The surface this nanobody covers is a strand and its neighboring helices and loops on a dinitrogenase iron-molybdenum cofactor biosynthesis domain-containing protein from Campylobacterales. It mixes acidic side chains with aromatic and aliphatic ones. All structures and binding effects here are computed, and none has been tested at the bench.

Target: MKIVTFNELDASFIDDKHTVEHFQSGCSGDAQVVIMDIDTIFDFEENKGTVCADKYISVAVIDDDGDYEAFKNFGIDAWVKAEDLKDLNSLLNLIEKRSLS

Starting nanobody: QVQLQESGGGLVQPGGSLRLSCAASGFTFSRSIMSWVRQAPGEGREWVSGIFSSGIDTDYADSVKGRFTIARDNVKNTLYLLMDSLKSDDTAVYYCAKVFGRLRGEIIPTPGSWGQGTQVTVSS

Numbering is sequential along each chain, with no antibody scheme applied. The binder's CDR3 loop runs along the target from Asp77 to Lys81, making backbone hydrogen bonds, and reaches the helix carrying Leu91, Leu94, Ile95 and Arg98. CDR1 and CDR2 sit around target Asp65, Tyr68 and Trp79. Every mutation is in the binder, and each mutant is built on and compared with the best sequence so far, the working design.

The first mutant changes leucine 103 to glutamate, at a CDR3 position that rests against target Ala78, Leu94 and Ile95. It scores below the start, and the model cannot place it reliably. The likely problem is the cost of burying a carboxylate among nonpolar side chains.

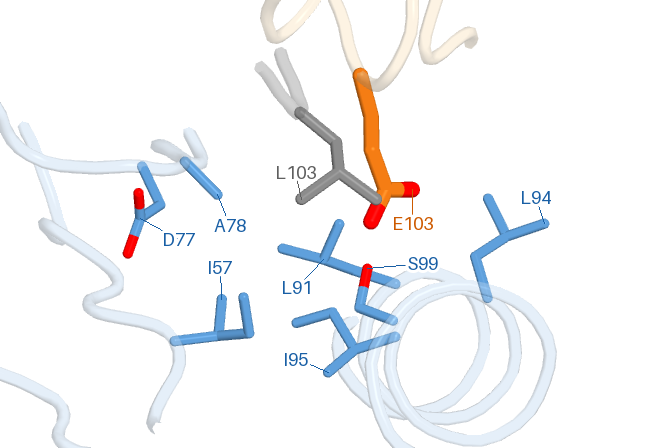
Leucine 103 to glutamate, overlaid on the earlier pose, with the old side chain gray, the new one orange, and target residues including Ala78, Leu94 and Ile95 blue. The close-ups each come from a single predicted structure, whose polar contacts are dashed; a bond that most other predictions lack is treated as absent in the text.

Next, phenylalanine 100 to proline is paired with glycine 101 to lysine. Phe100 contacts target Val80, Asp84, Asp87 and Leu91 and shares a backbone hydrogen bond with Lys81, while Gly101 grazes target Trp79 and Val80. The pair is predicted to be strongly deleterious, and no dependable pose emerges. Proline lacks a backbone NH and lysine needs much more room than glycine, so either could disrupt the loop.

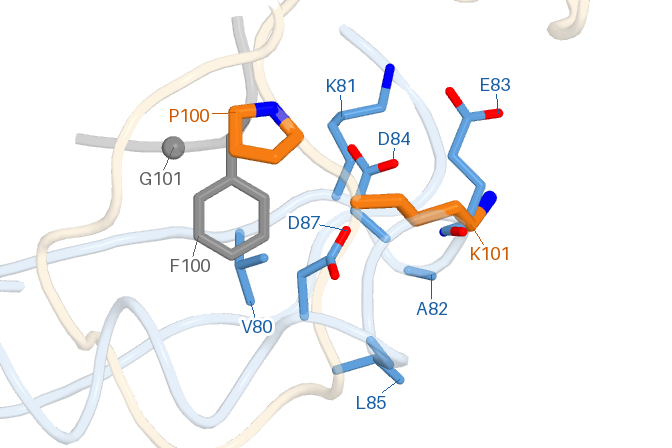
Phenylalanine 100 to proline and glycine 101 to lysine, overlaid on the earlier pose beside target Val80, Lys81 and Asp84.

Another mutant combines isoleucine 33 to valine, phenylalanine 100 to leucine and arginine 102 to tyrosine. In CDR1, Ile33 touches target Asp65 and Trp79; Phe100 sits as just described; and Arg102 hydrogen bonds to target Tyr68 while lying against Trp79 and pairing with its backbone. This combination scores above the start and becomes the working design.

Val33 keeps the same partners, Leu100 touches target Val80 and Asp87, and Tyr102 retains the Trp79 interactions without the Tyr68 bond. The salt bridge to target Glu83 passes from binder Lys98 to Arg31, which also approaches the like charge of target Lys81. Tyrosine may suit the tryptophan surface, but the contacts give no clear explanation, and no single mutation can take the credit.

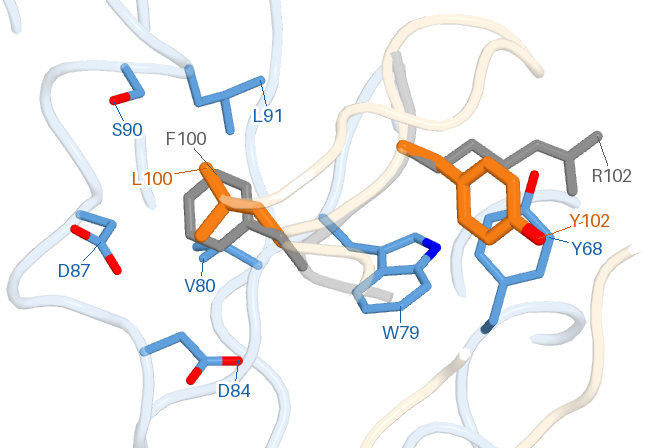
Phenylalanine 100 to leucine and arginine 102 to tyrosine, with target Tyr68, Trp79, Val80 and Asp87.

Threonine 28 to serine, phenylalanine 52 to leucine and glycine 101 to tyrosine then alter all three CDRs. Thr28 has no steady partner, Phe52 leans on target Asp65 and Tyr68, and Gly101 skims target Trp79. By the model, this mutant is much less likely to bind, and its placement is uncertain. Crowding at 101 is plausible, though losing the ring at 52 may contribute.

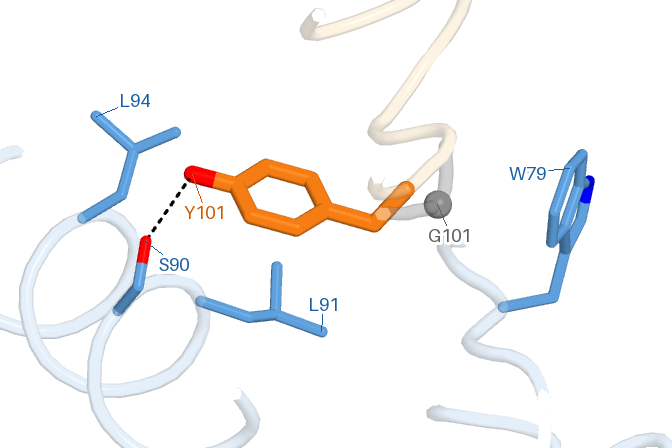
Glycine 101 to tyrosine, with target Trp79, Ser90, Leu91 and Leu94.

Leucine 103 to threonine replaces a side chain now touching target Ala78 and Ile95. It is predicted to impair binding severely. There is no trustworthy pose to inspect, but threonine is probably too short and polar to cover this hydrophobic patch.

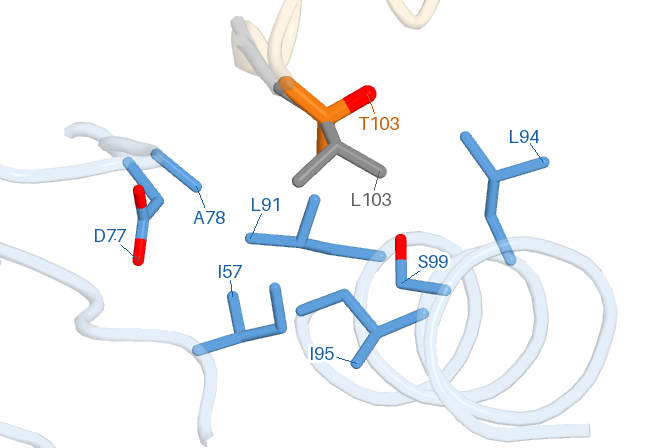
Leucine 103 to threonine, near target Ala78, Leu94 and Ile95.

Leucine 103 to tryptophan puts a large aromatic at the same spot, and the result is inferior by the score. Trp103 reaches target Ile57, Asp77, Ala78, Leu94 and Ile95, but neighboring binder Arg104 loses its packing and salt bridge with Asp77. The indole seems to gain its wider coverage at its neighbor's expense.

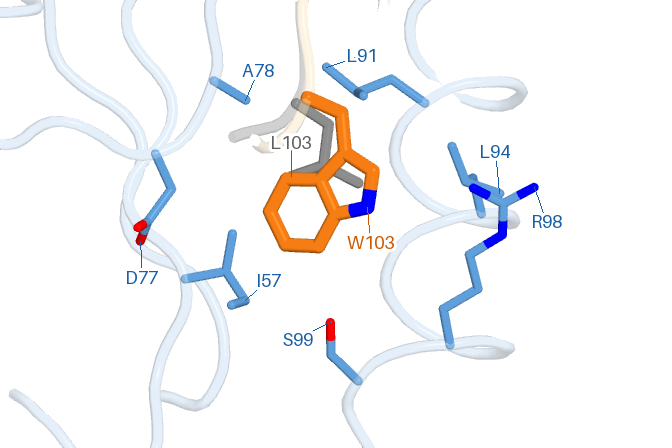
Leucine 103 to tryptophan, among target Ile57, Asp77, Ala78 and Leu94.

Lysine 98 to asparagine changes the CDR3 residue that forms a salt bridge with target Asp84. The mutant scores far below the working design and has no convincing pose. A shorter, neutral amide presumably cannot replace a positive charge facing this acidic loop.

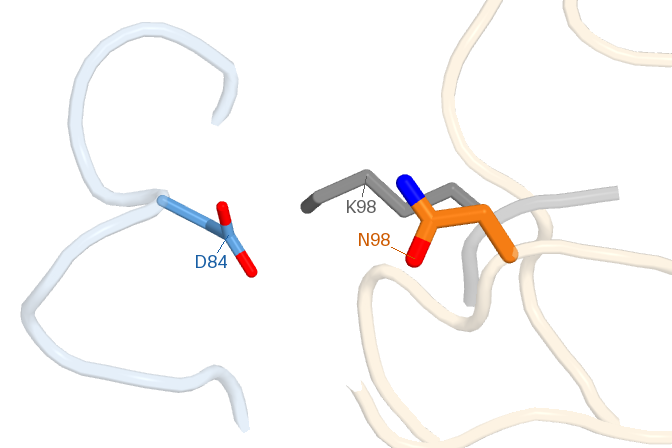
Lysine 98 to asparagine, with target Asp84.

Binder Leu100 lies against target Val80 and Asp87. Changing leucine 100 to arginine is predicted to be highly deleterious, leaving the model unsure where the binder sits. Despite the acids nearby, this position probably needs a nonpolar side chain against the valine.

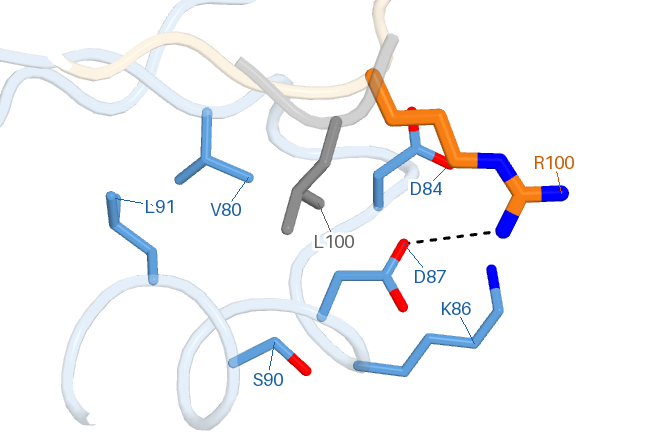
Leucine 100 to arginine, near target Val80, Asp84, Asp87 and Leu91.

Valine 99 to leucine enlarges a CDR3 residue that only brushes target Asp84. It scores below the working design. Leu99 makes the same marginal contact, so the interface does not explain the drop.

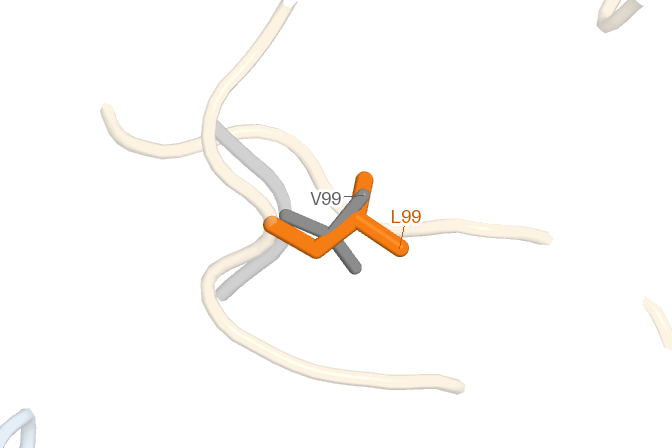
Valine 99 to leucine, with no target residue near enough to draw.

In CDR1, threonine 28 to tyrosine changes a residue with no lasting target contact. The mutation is predicted to be neutral, and Thr28 stays. The tyrosine finds no partner either, as expected for a position outside the interface.

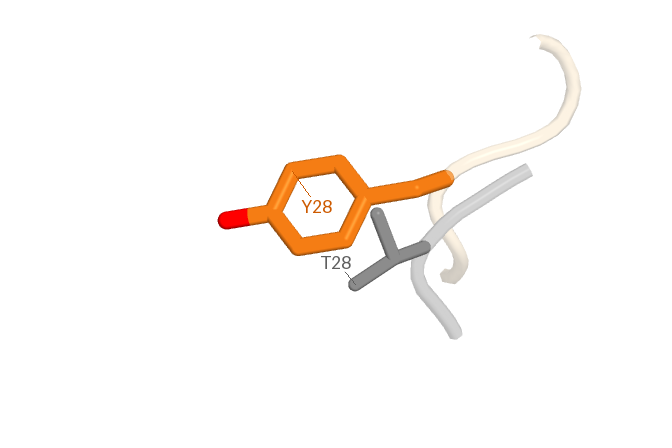
Threonine 28 to tyrosine, with no target residue in drawing range.

Glycine 101 to asparagine adds a side chain where the loop passes lightly over target Trp79. The model rates this mutant far less likely to bind and settles on no reliable complex. The loop may need glycine's small size or the backbone angles it permits.

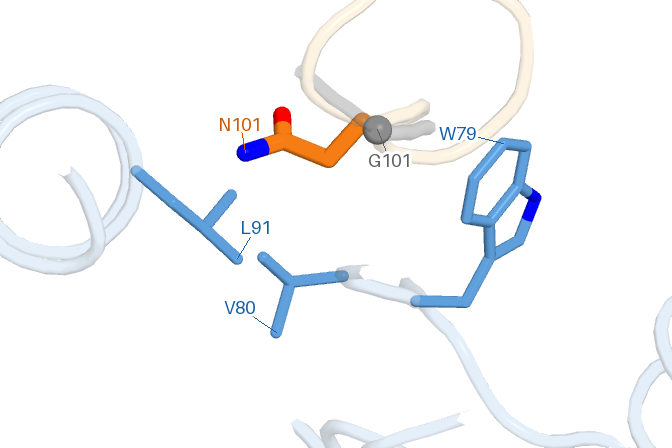
Glycine 101 to asparagine, beside target Trp79, Val80 and Leu91.

Arginine 104 to lysine comes together with proline 111 to glycine. Arg104 engages target Asp77 through packing, a salt bridge and a backbone hydrogen bond, and Pro111 rests on target Asp87 and Ser90. The pair is predicted to impair binding. Lys104 keeps only the backbone bond and Gly111 loses steady contact, so either loss, or a floppier CDR3, could be responsible.

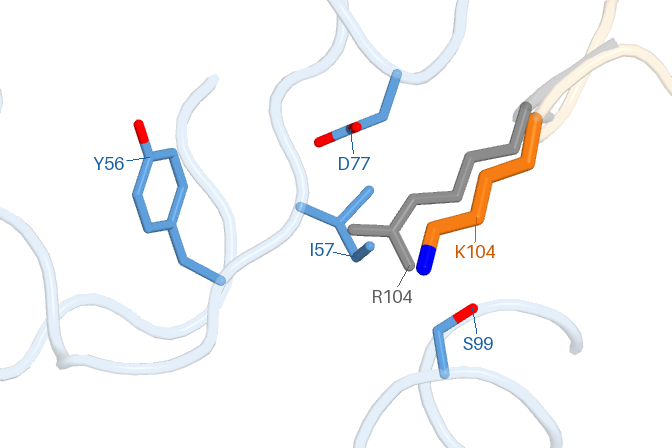
Arginine 104 to lysine, with target Tyr56, Ile57 and Asp77.

In CDR2, phenylalanine 52 to leucine accompanies serine 53 to phenylalanine. Phe52 covers target Asp65 and Tyr68, while Ser53 hydrogen bonds to Asp65 through both backbone and side chain. This mutant is inferior by the score. Leu52 no longer reaches Tyr68, Phe53 lies against target Asp64 and Asp65 without those bonds, and binder Val33 loses Asp65. Trading a hydroxyl for a phenyl ring beside carboxylates looks unfavorable, although its effect is not isolated.

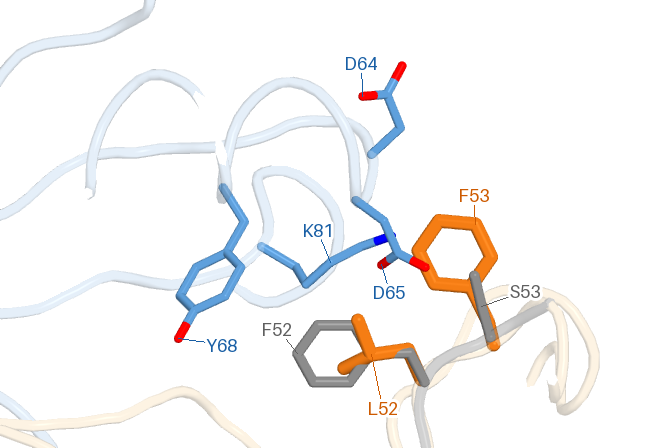
Phenylalanine 52 to leucine and serine 53 to phenylalanine, with target Asp64, Asp65 and Tyr68.

Tyrosine 102 to tryptophan, arginine 104 to lysine and proline 111 to tyrosine alter the residues on target Trp79, Asp77 and the Asp87/Ser90 pair, respectively. Together they score below the working design. Trp102 preserves the Trp79 interactions, but Lys104 again lacks the salt bridge and Tyr111 hardly meets Asp87. Those losses may outweigh new packing by binder Leu100 on target Asp84 and binder Leu103 on target Leu94.

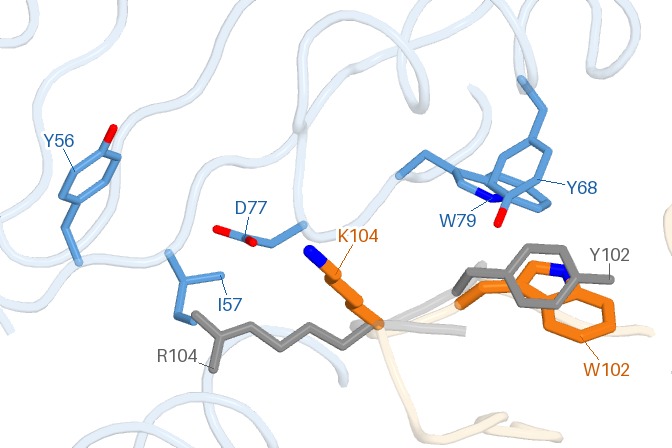
Tyrosine 102 to tryptophan and arginine 104 to lysine, near target Tyr68, Asp77 and Trp79.

Isoleucine 107 to tyrosine changes a CDR3 residue that has no consistent target partner. It is predicted to be beneficial and joins the working design. Tyr107 also stays off the target, though binder Leu103 regains contact with target Leu94. An indirect effect on loop shape is possible, but direct contacts do not account for the gain.

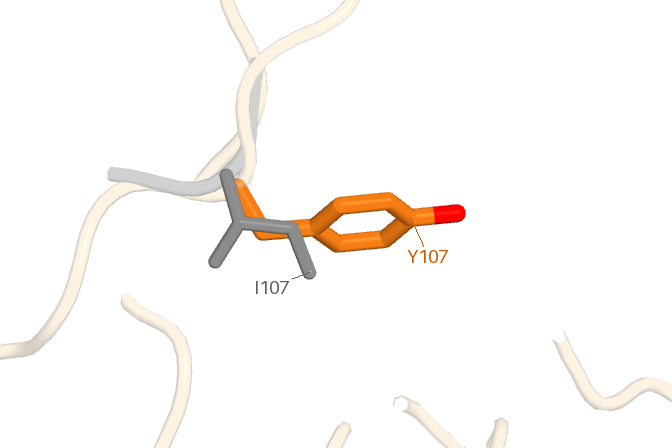
Isoleucine 107 to tyrosine, with no target residue close enough to show.

The next mutant carries arginine 104 to histidine, glutamate 106 to aspartate and threonine 110 to asparagine. Arg104 now touches target Ile57 as well as Asp77, Glu106 forms a salt bridge with target Arg98, and Thr110 grazes target Asp87. The score is essentially unchanged, so none is carried forward. His104 hydrogen bonds to Asp77, Asp106 keeps the bridge to Arg98, and Asn110 bonds to target Asp84. These interactions, with restored ones to target Trp79, Lys81 and Glu83, may offset the lost arginine salt bridge.

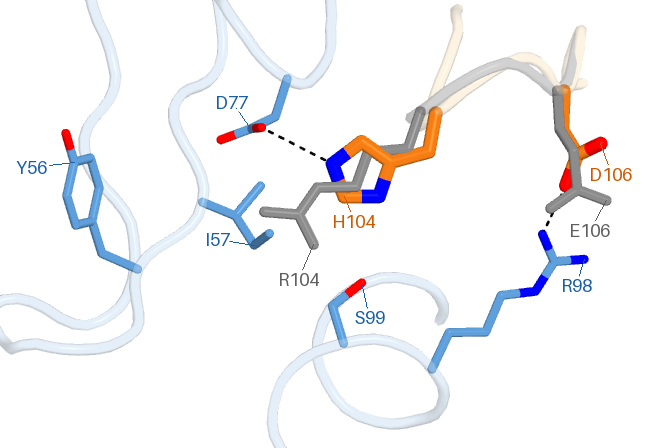
Arginine 104 to histidine and glutamate 106 to aspartate, with target Ile57, Asp77 and Arg98.

Leucine 103 to phenylalanine is combined with glutamate 106 to tyrosine. At this stage Leu103 contacts target Leu94 and Ile95, and Glu106 pairs with target Arg98. The mutant is superior by the score and becomes the working design.

Phe103 spans target Ile57, Asp77, Ala78, Leu94 and Ile95, as tryptophan did, but here binder Arg104 keeps its salt bridge while giving up its backbone bond and Ile57 contact. Tyr106 lies against target Leu94 and Arg98 and hydrogen bonds to the latter, and binder Ile108 picks up target Leu91. Fuller coverage of the helix face is the likely benefit, though the two mutations cannot be separated.

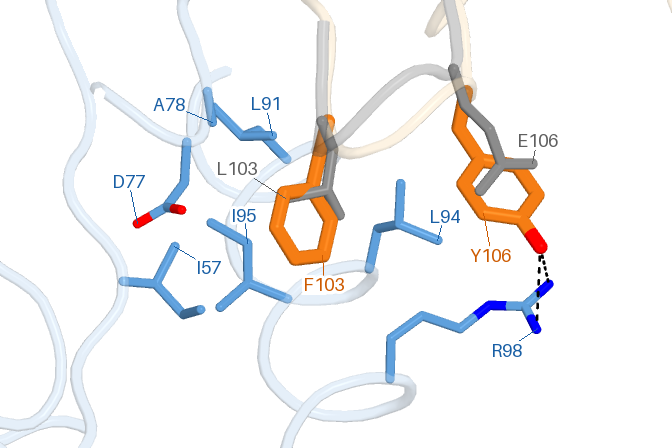
Leucine 103 to phenylalanine and glutamate 106 to tyrosine, among target Ile57, Ala78, Leu94, Ile95 and Arg98.

Arginine 31 to aspartate and isoleucine 108 to phenylalanine follow as a pair. Arg31 in CDR1 bonds through its backbone to target Lys81, and Ile108 sits on target Leu91 and Leu94. Predicted binding is greatly impaired. Asp31 keeps the backbone bond, while Phe108 retains only Leu94. Added negative charge near an acidic target, a poorly fitting ring, or both could be the cause.

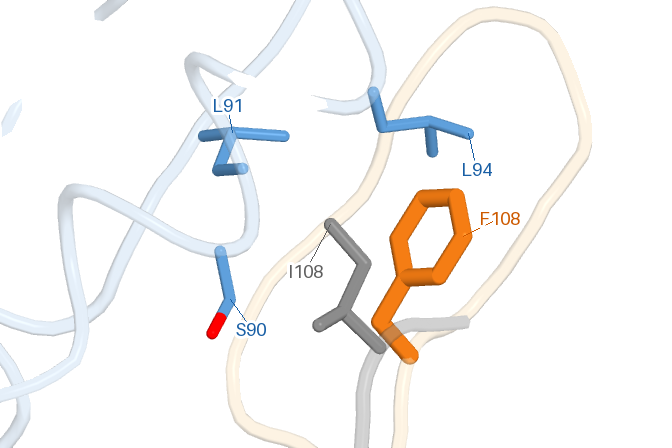
Isoleucine 108 to phenylalanine, with target Ser90, Leu91 and Leu94.

Glycine 101 to threonine places a branched side chain where the loop just skims target Trp79 and Val80. It scores far below the working design. Thr101 hydrogen bonds to the Trp79 backbone and touches target Leu91, yet binder Leu100 loses its backbone bond to target Lys81, Lys98 its bridge to target Glu83, and Phe52 its contact with Trp79. Making room for a side chain here appears to shift the surrounding interface.

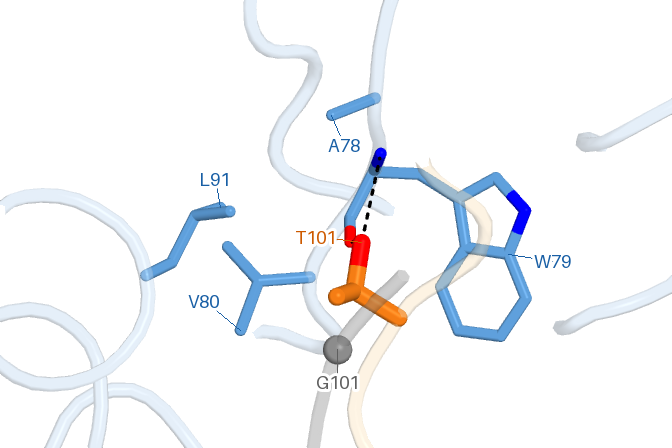
Glycine 101 to threonine, beside target Ala78, Trp79, Val80 and Leu91.

The best design overall carries isoleucine 33 to valine, phenylalanine 100 to leucine, arginine 102 to tyrosine, leucine 103 to phenylalanine, glutamate 106 to tyrosine and isoleucine 107 to tyrosine. It scores far above the start, and its interface is predicted with moderate confidence.

Final nanobody: QVQLQESGGGLVQPGGSLRLSCAASGFTFSRSVMSWVRQAPGEGREWVSGIFSSGIDTDYADSVKGRFTIARDNVKNTLYLLMDSLKSDDTAVYYCAKVLGYFRGYYIPTPGSWGQGTQVTVSS

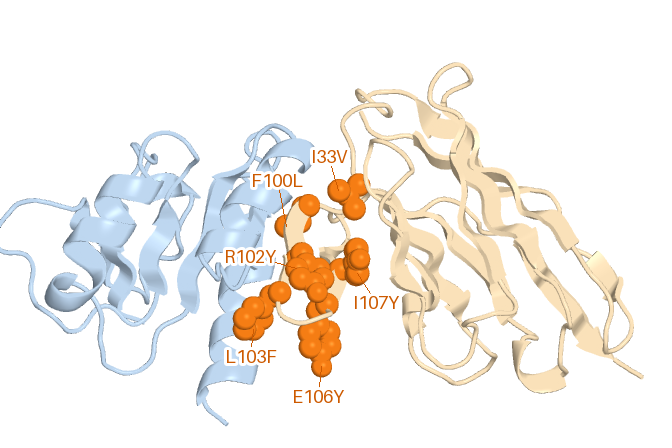
The whole final complex, with the target pale blue, the binder pale orange, and side chains that differ from the start as orange spheres.

For this target, the predictions favor a CDR3 that lies close along the Trp79 to Lys81 strand, with nonpolar leucine at binder position 100, glycine at 101 and tyrosine at 102. Against the target's hydrophobic helix face, they favor binder Phe103 together with Tyr106, supported by Ile108. Tyrosine at binder position 107 helps without a steady contact of its own.

Around that core, the preferred designs meet the target's acids with complementary groups: binder Lys98 for Glu83 and Asp84, binder Ser53 for Asp65, and binder Arg104 for Asp77, where histidine is tolerated in one combination. They also retain binder Arg31, Phe52 and Pro111, though these are only ever changed alongside other residues. The model argues against adding a side chain at 101, putting polar residues or tryptophan at 103, arginine at 100 or leucine at 99, and removing the charge at 98. Judge any new contact by what its neighbors lose in making room for it.